# Designing an antibody Fv against an Anaerotignum stalk domain-containing protein

The target was a stalk domain-containing protein from Anaerotignum, or possibly one domain of it. The site covered several strands, their neighbouring loops and one helical residue.

Target sequence: SDTTGSTTKLTVPMGENYLTAGETQVTPDAPAYTNAEGYTMLPVRAISTSLGIDNNNVLWDQATRTVTILYGDRIISMTAGSSVMYVNGSSIPTSSSVEIVNDRTFLPMRDLATALGVTDLTWDTDPTTGKTTTVYMNANR

Starting Fv: VH: EVQLQQSGAELVKPGASVKISCKASGYSFTRSSFNWVKQSRGKSLEWIGYIFAEDGDTNYNQRFKGKATLTVDKSSSTAYIQLNSLTSEDSAVYYCARALHPTLKYDYYWGQGTSVTVSS VL: DIVMTQTTSSLSASLGDRVTISCRASQDIYNSLNWYQQKPDGTVKLLLYYATRLQSGVPSRFSGSGSGTDYSLTISNLEPEDIATYYCQQNDRSPLTFGGGTKLEIK

Predicted complex (target, then binder):
Amino acid sequence: SDTTGSTTKLTVPMGENYLTAGETQVTPDAPAYTNAEGYTMLPVRAISTSLGIDNNNVLWDQATRTVTILYGDRIISMTAGSSVMYVNGSSIPTSSSVEIVNDRTFLPMRDLATALGVTDLTWDTDPTTGKTTTVYMNANR
Amino acid sequence: EVQLQQSGAELVKPGASVKISCKASGYSFTRSSFNWVKQSRGKSLEWIGYIFAEDGDTNYNQRFKGKATLTVDKSSSTAYIQLNSLTSEDSAVYYCARALHPTLKYDYYWGQGTSVTVSS
Amino acid sequence: DIVMTQTTSSLSASLGDRVTISCRASQDIYNSLNWYQQKPDGTVKLLLYYATRLQSGVPSRFSGSGSGTDYSLTISNLEPEDIATYYCQQNDRSPLTFGGGTKLEIK
């Protein structure tokens, strides 16, 4: 079938105002960035929706600085400034604090992959600086 | 039992300042944000800003910067709004509302409101 | 700022009726919308959050729907205690903004 390469491939170049989901170019609210602690921070809504999560299942509430993602049997909750996220009520430490840019949530790439159940996470680095230049996620369902 | 208790009505002169308290009872004071809302007579609700009790982080509606200052006192489980340089346009009922989002058990309670009257 | 519009400022309905109150946002708010009930004595309570989720302790005759910019609160089987003004509020972006309110009277 046409399911050869049936993985949804996300390519997320750092610092760019786009990412690629398969052949589709997506504009996130803000670019992926390296935070002050050196962690690669990914835009939660743009990544989630590019993996097929309905926009209405990425629930942001400014009054509590909390995003909730409804993804199948997973209910994922993250609060800005916290270094913990919740999956089905169980707390999971994050590598760095959840951050907000333009009233939108960013999470370290490994923690976001864990939250969404993505096991195929890879990245390129600049050999001179050691910094991440592009993040790749593949989701097989 | 009442979750939020606000201080009583204030009658103040133009140019003065007033400080309204909002005392929280029960669980999770430090995990809460406290939102403040103004309602002038016969008008809709207007968001002033919020403060997070844990770290003191604030976010103000630009229209109230310089007018309102939000603070918290963890030892008394109390949030405060101070209103400065009062004019008749500041006469309103002021509400506090505590918001807590503990893993999909959203908790959002309003205080009873505090009437502020600025007399000339 | 995101403008929240409730075009119906007041409504009259009979006990037992189904009533729908509309709320429109000036741009997409991604279901980050609360509904509040303000009783005549000034008491305010949250009814629904994230557009459709019922707050604990709120009767199931209250429900919410909508997405994007268009949202609704429905009250089925109106009861006398439902006399109130109903406000929507978006929580997607600062400043947080409220609709103008819809006053419900029971006849």
């Amino acid at each position: 079938s046409d399911t050869t390469g049936s993985t949804t491939k996300l390519t997320v170049p750092m610092g760019e105002n786009y990412l690629t989901a398969g052949e589709t170019q997506v504009t996130p609210d803000a670019p992926a960035y390296t935070n002050a602690e050196g962690y690669t921070m990914l835009p939660v809504r743009a990544i989630s929706t590019s993996l097929g999560i309905d926009n209405n299942n990425v629930l942001w509430d400014q009054a509590t600085r909390t995003v909730t993602i409804l993804y199948g049997d997973r209910i994922i909750s993250m609060t800005a400034g916290s270094s913990v996220m919740y999956v089905n009520g169980s707390s999971i430490p994050t590598s760095s604090s959840v951050e907000i840019v333009n009233d939108r949530t960013f999470l370290p790439m490994r923690d976001l992959a864990t939250a969404l159940g993505v096991t195929d996470l890879t990245w390129d680095t600049d050999p001179t600086t050691g910094k991440t230049t592009t993040v790749y996620m593949n989701a097989n369902r | 039992e009442v979750q939020l208790q606000q201080s009583g009505a204030e009658l103040v002169k133009p140019g003065a300042s007033v400080k309204i308290s909002c005392k929280a009872s029960g669980y999770s004071f430090t995990r809460s944000s406290f939102n403040w809302v103004k309602q002038s007579r016969g008008k809709s609700l207007e968001w002033i800003g919020y403060i997070f009790a844990e770290d003191g982080d604030t976010n103000y509606n630009q229209r109230f910067k310089g007018k309102a200052t939000l603070t918290v006192d963890k030892s008394s489980s109390t949030a405060y709004i101070q209103l400065n340089s009062l004019t008749s346009e500041d006469s309103a009922v002021y509400y506090c509302a505590r918001a807590l989002h503990p893993t999909l058990k959203y908790d959002y309670y309003w205080g009873q409101g505090t009437s502020v009257t600025v007399s000339s | 700022d995101i403008v929240m519009t409730q075009t119906t400022s007041s409504l009259s309905a009979s006990l037992g009726d189904r009533v729908t109150i509309s709320c429109r946002a000036s741009q997409d708010i991604y279901n980050s919308l609360n509904w509040y009930q303000q009783k005549p004595d000034g008491t305010v309570k949250l009814l629904l959050y994230y557009a459709t989720r019922l707050q604990s302790g709120v009767p199931s005759r209250f429900s919410g729907s909508g997405s994007g910019t268009d949202y609704s609160l429905t009250i089925s089987n109106l009861e006398p205690e439902d006399i109130a003004t109903y406000y929507c509020q978006q929580n997607d972006r600062s400043p947080l903004t409220f609709g103008g309110g819809t006053k419900l009277e029971i006849k």

Residues are numbered sequentially along each chain, not by an antibody scheme. All structures and binding effects came from calculation, not experiment.

In the starting design, the first lead, both chains converged on the target's Trp60 to Arg65, a stretch spanning a short loop between two strands. Each step applied several swaps to the current lead.

## Around the target's central loop

Step 1 was light-chain N31K+S32G+Y50D. Asn31 had rested against target Asn56, Ser32 had hydrogen-bonded to the backbone of target Trp60, and Tyr50 had covered target Leu59 and Asp61. Predicted binding was weaker. Lys31 still reached Asn56, but Gly32 made no lasting contact and Asp50 kept only Leu59. Light-chain Asn91 gained a hydrogen bond to the backbone of target Ala63, which probably could not offset losing the serine's bond and placing an acid near Asp61.

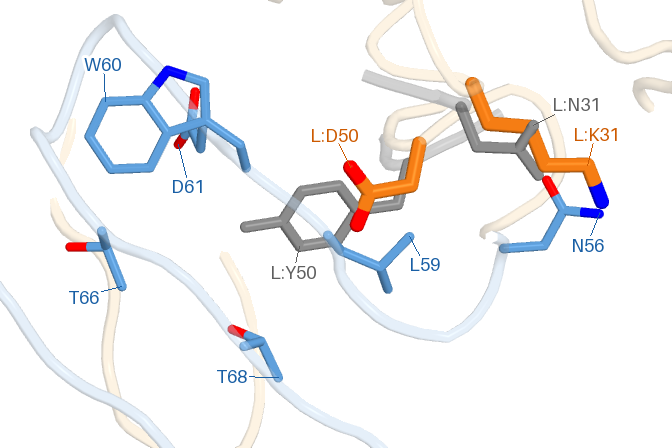
Light-chain Y50D and N31K near target Asn56, Leu59 and Asp61, with old side chains gray, new ones orange and target residues blue. These views use one predicted model apiece and draw its polar contacts as dashes; a bond that most other predictions lack is treated as absent in the text.

Step 2 combined heavy-chain N35L + light-chain L96Y. Asn35 had only grazed target Ala63, while Leu96 had sat against target Gln62 and Ala63. The calculation strongly disfavored the pair and yielded no reliable complex. A tyrosine may have been too bulky beside the loop.

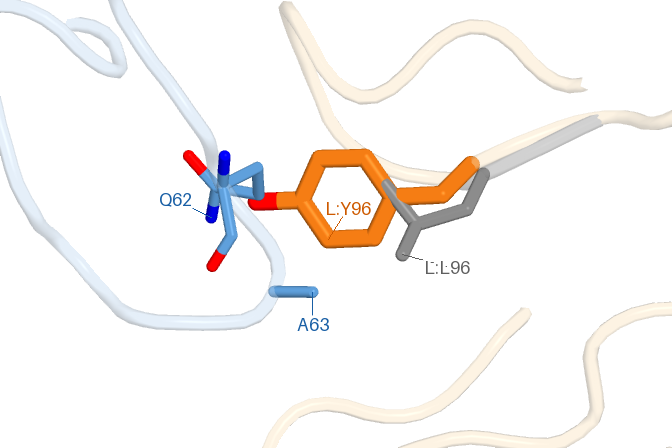
Light-chain L96Y, overlaid on the earlier design's pose, beside target Gln62 and Ala63.

Step 3 made heavy-chain D57Y+Y106F + light-chain L96I. Asp57 had formed a salt bridge with target Arg65, Tyr106 had hydrogen-bonded to target Asp61 and touched Thr64, and Leu96 had met target Gln62 and Ala63. Predicted binding was stronger, and this became the current lead. Tyr57 lay against Arg65, Phe106 stayed on Asp61, and Ile96 kept both its partners. Heavy-chain Phe52 reached target Thr79, while light-chain Arg93 gained a salt bridge to target Asp29 and a hydrogen bond to the Asn102 backbone. The altered fit may have repaid the lost polar bonds, though no swap could be credited alone.

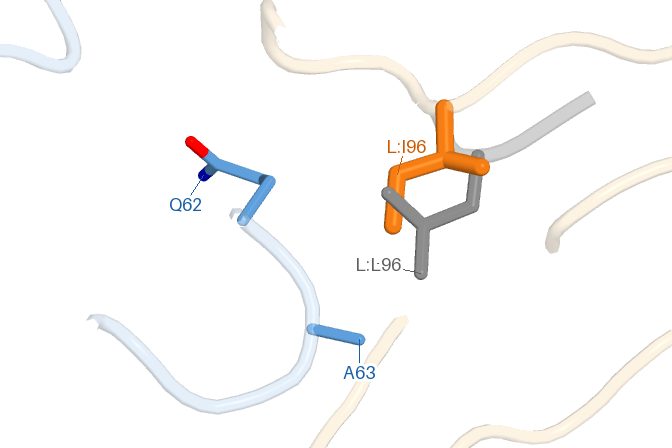
Light-chain L96I beside target Gln62 and Ala63.

## The strands and the target's Asp103 and Arg104

Step 4 introduced heavy-chain Y50S+L104R + light-chain D92R. Tyr50 had contacted target Gln62, Ala63 and Arg65, and Leu104 target Leu70 and Ile75. Asp92 had made a salt bridge with target Arg104 and a backbone hydrogen bond to target Trp60. The variant was far inferior by the score and could not be placed with confidence. Plausibly, one new arginine faced a like charge and the other a hydrophobic patch.

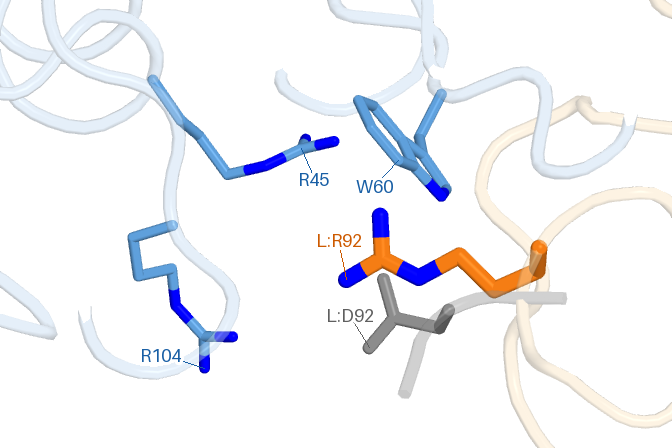
Light-chain D92R with target Arg45, Trp60 and Arg104.

In step 5, heavy-chain F106V + light-chain Y50V replaced two rings lying against target Asp61. The tyrosine had also touched target Leu59 and Trp60 and hydrogen-bonded to the Leu59 backbone. The modelled interaction got much weaker. Val106 hardly reached Asp61, Val50 kept only Leu59, and light-chain Arg93 lost its bonds to target Asp29 and Asn102. Valine seemed too short to stand in for the rings.

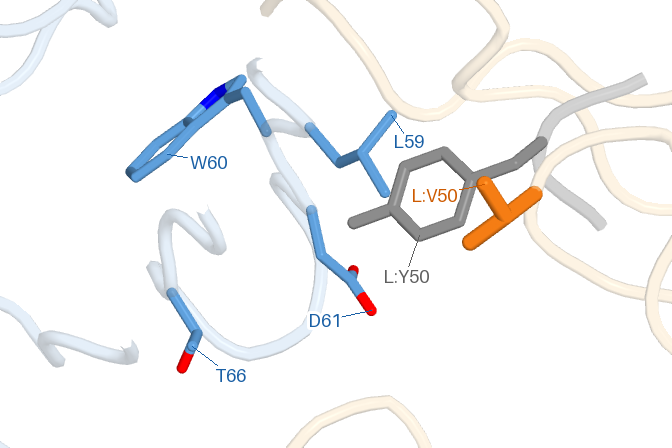
Light-chain Y50V with target Leu59, Trp60 and Asp61.

Step 6 was heavy-chain L104Y + light-chain R53M+D92F. Leu104 had leaned on target Leu70 and Ile75, Arg53 had brushed target Leu59 and Leu70, and Asp92 had bonded to target Trp60 and Arg104. The set was computed to be very unfavorable, with no dependable structure. Phenylalanine could not have kept the salt bridge, which was one possible cause.

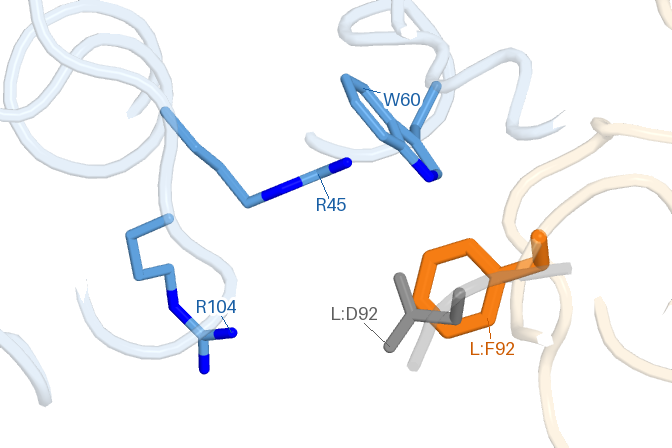
Light-chain D92F near target Arg45, Trp60 and Arg104.

Step 7 brought heavy-chain F106M + light-chain S32P+S94R. Phe106 had covered target Asp61, Ser32 had bonded to the backbone of target Trp60, and the Ser94 backbone had bonded to target Asp103. Predicted binding was much weaker. Arg94 added a salt bridge to Asp103, but Met106 only skimmed Asp61, and Pro32 touched target Asn56 without the serine's bond. Those losses, with others at target Thr79 and Asn102, may have outweighed the new charge pair.

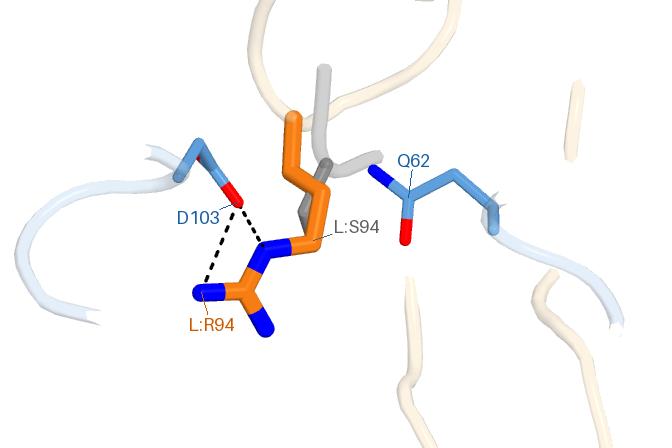
Light-chain S94R beside target Gln62 and Asp103.

Step 8 paired heavy-chain T103I + light-chain S94L. Thr103 had lightly touched target Ile75, Ser77 and Tyr86, and Ser94 had offered its backbone hydrogen bond to target Asp103. The calculation favored this design, which became the current lead. Ile103 settled against Tyr86, while Leu94 kept the backbone bond and pressed against target Gln62 and Asp103. Heavy-chain Tyr50 and the backbone of light-chain Asp92 gained hydrogen bonds to Gln62, although heavy-chain Phe52 left target Thr79. One or both larger side chains probably filled loosely occupied space.

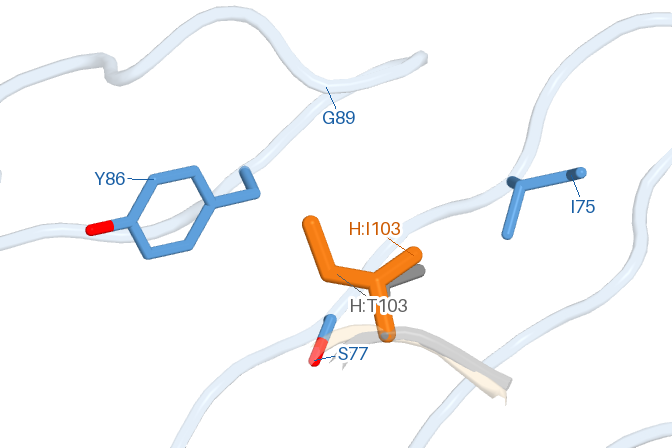
Heavy-chain T103I among target Ile75, Ser77 and Tyr86.

## Both sides of the target's Asp61 and Gln62

Step 9 tried heavy-chain F52Y + light-chain Y50L. Phe52 had lain on target Thr64 and Arg65, and Tyr50 along target Leu59 to Asp61. By the score the result was far inferior, and its binding geometry was uncertain. Leucine may have lacked the ring's broad face, but the added hydroxyl could also have interfered.

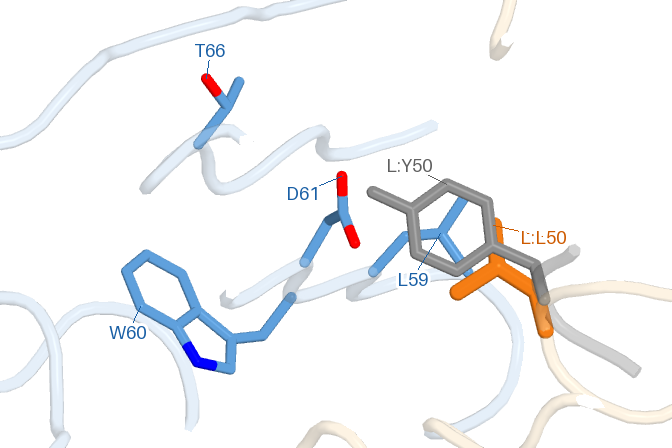
Light-chain Y50L alongside target Leu59, Trp60 and Asp61.

Step 10 was light-chain D92T+L94R+I96R. All three old residues had contacted target Gln62. Asp92 had also held target Trp60 and Arg104, Leu94 target Asp103, and Ile96 target Ala63. These swaps were strongly disfavored by the calculation, which found no convincing arrangement. Two long, charged side chains may have crowded the loop, and threonine could not supply the salt bridge.

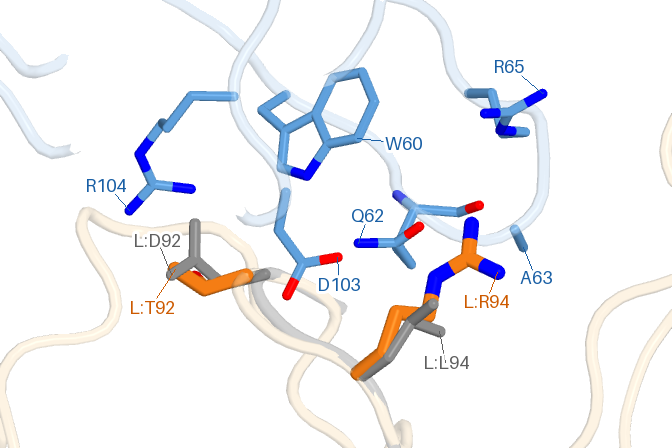
Light-chain L94R and D92T, overlaid on the earlier design's pose, with target Trp60, Gln62, Asp103 and Arg104.

Step 11 made heavy-chain Y50P+Y57P+I103L. Both tyrosines had touched target Arg65, Tyr50 had also met Ala63 and hydrogen-bonded to Gln62, and Ile103 had rested on target Tyr86. Predicted binding was far weaker, with no trustworthy model of the contacts. The prolines removed both rings and may have distorted the binder's backbone.

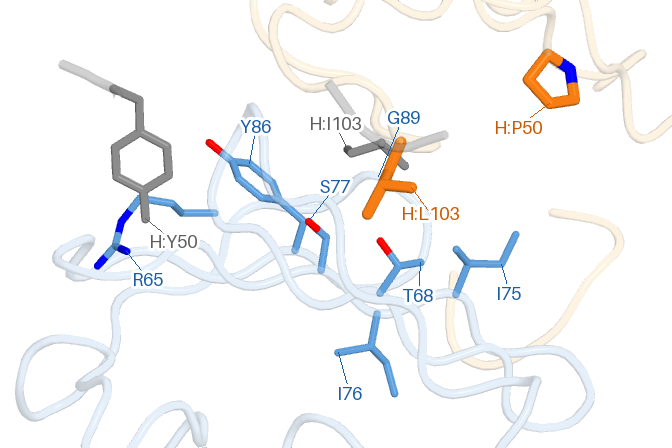
Heavy-chain I103L and Y50P with target Arg65, Ile75 and Tyr86.

Step 12 joined heavy-chain I103L + light-chain N91E. Ile103 had touched target Tyr86, while Asn91 had hydrogen-bonded to target Asp61 and the backbone of Gln62 and Ala63. The pair was computed to be highly unfavorable and gave no well-defined complex. Glutamate probably disrupted that network and repelled Asp61.

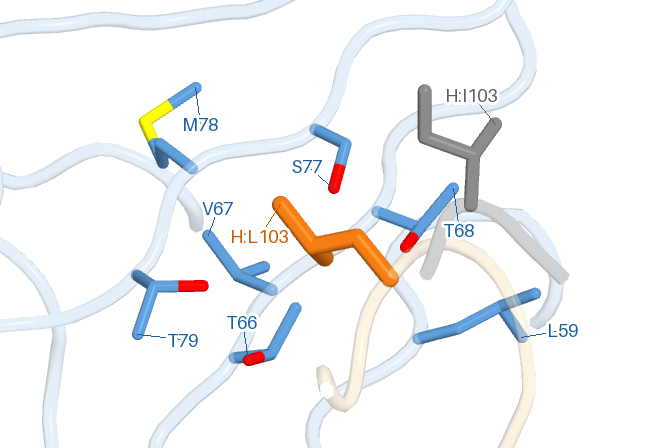
Heavy-chain I103L, overlaid on the earlier design's pose, near target Thr66, Thr68 and Ser77.

In step 13, heavy-chain Y50V+F52N+F106Q replaced three aromatics. Tyr50 and Phe52 had together covered target Gln62 to Arg65, and Phe106 had met target Asp61. The modelled interaction got far weaker, and the Fv could not be positioned reliably. The smaller or more polar replacements likely failed to enclose the loop.

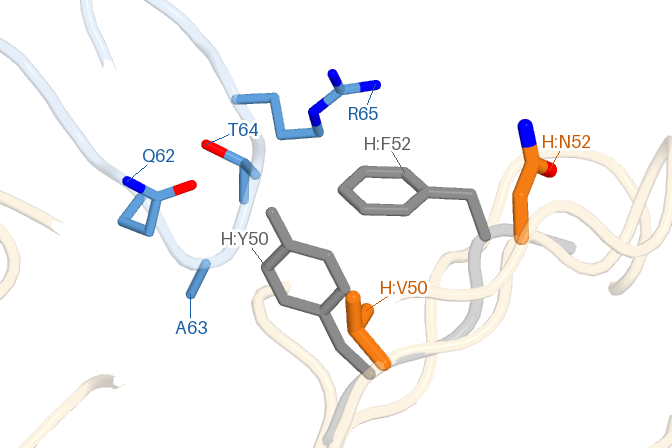
Heavy-chain Y50V and F52N, overlaid on the earlier design's pose, beside target Gln62 to Arg65.

## From the target's Ile75 patch to the central loop

Step 14 was heavy-chain Y57F+I103L+L104S, at residues that had touched target Arg65, Tyr86 and Ile75, respectively. The calculation heavily disfavored it. Phe57 and Leu103 kept their partners, but Ser104 had no stable contact. Light-chain Asp92 and Arg93 also lost hydrogen bonds to target Gln62 and Asn102. Uncovering the hydrophobic Ile75 was a likely cost, though the other swaps could have contributed.

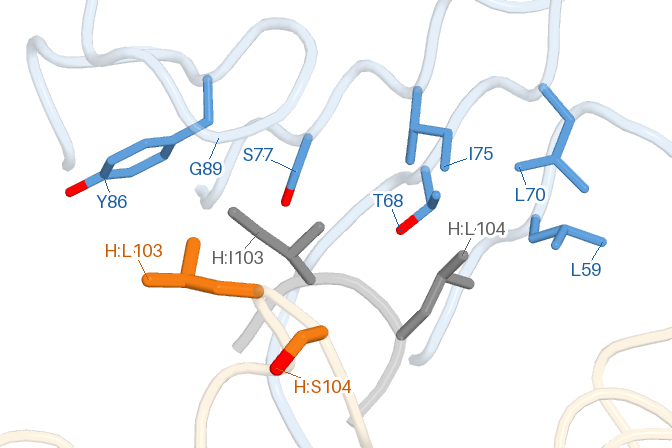
Heavy-chain I103L and L104S with target Leu70, Ile75 and Tyr86.

Step 15 combined heavy-chain L104V + light-chain R53T+N91P. Leu104 had sat on target Ile75, Arg53 had grazed target Leu59 and Leu70, and Asn91 had bonded along target Asp61 to Ala63. Predicted binding was much weaker, and no credible complex emerged. Proline lacks both asparagine's amide and a backbone NH, so it probably could not sustain those bonds.

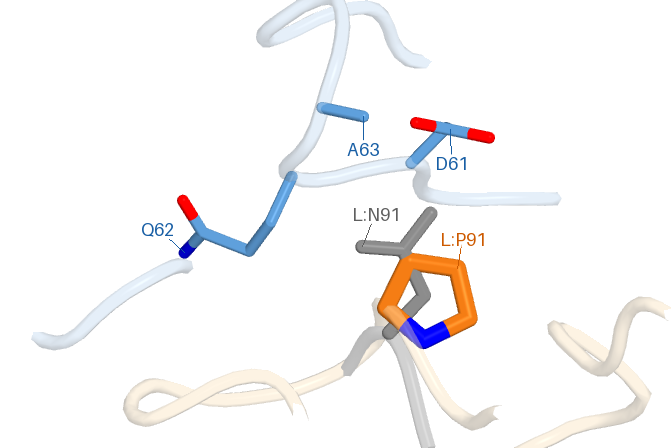
Light-chain N91P beside target Asp61, Gln62 and Ala63.

Step 16 made heavy-chain Y50Q+L100N. Tyr50 had hydrogen-bonded to target Gln62 and touched Ala63 and Arg65, whereas Leu100 had just reached target Thr64. The variant was inferior by the score. Asn100 remained marginal, Gln50 only brushed Gln62 and Ala63, and heavy-chain Tyr57 lost Arg65. This suggested that the Tyr50 ring both covered the loop and supported its neighbour.

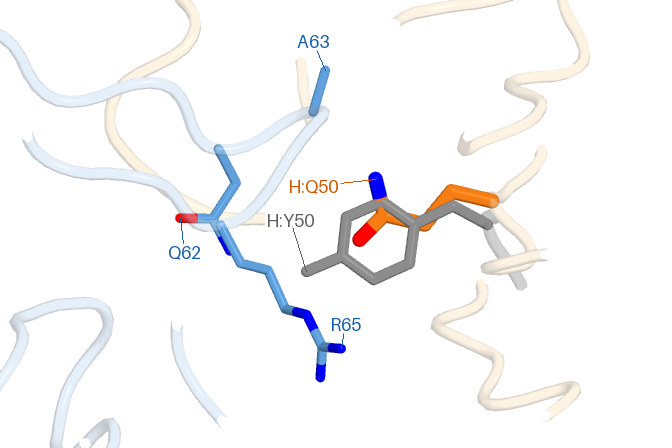
Heavy-chain Y50Q with target Gln62, Ala63 and Arg65.

## The whole interface

The best design came from step 8 and carried heavy-chain D57Y+T103I+Y106F + light-chain S94L+L96I. Its predicted binding was far stronger than the starting design's, and its interface was modelled with moderate confidence.

Final Fv: VH: EVQLQQSGAELVKPGASVKISCKASGYSFTRSSFNWVKQSRGKSLEWIGYIFAEDGYTNYNQRFKGKATLTVDKSSSTAYIQLNSLTSEDSAVYYCARALHPILKFDYYWGQGTSVTVSS VL: DIVMTQTTSSLSASLGDRVTISCRASQDIYNSLNWYQQKPDGTVKLLLYYATRLQSGVPSRFSGSGSGTDYSLTISNLEPEDIATYYCQQNDRLPITFGGGTKLEIK

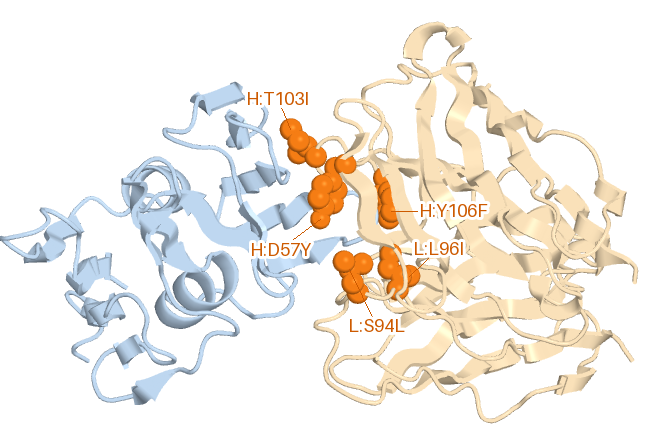
The final complex, with the target pale blue, the binder pale orange and side chains that differ from the start as orange spheres.

Because swaps always came in groups, the preference at each position remained an inference. Around the target's Leu59 to Arg65, the predictions favored aromatic rings at heavy-chain 50, 52, 57 and 106 and light-chain 50, with hydrogen bonds from light-chain Ser32 and Asn91. They also favored an acid at light-chain 92, facing target Arg104. Aliphatic side chains suited the remaining packing: heavy-chain Ile103 and Leu104 on target Tyr86 and Ile75, and light-chain Leu94 and Ile96 around target Gln62.

The predictions argued against designs that traded those rings for non-aromatic residues, put proline at contact positions, or replaced light-chain Asn91, light-chain Asp92 or heavy-chain Leu104. They likewise disfavored designs with arginine at light-chain 94 or 96, where leucine and isoleucine appeared to fit better.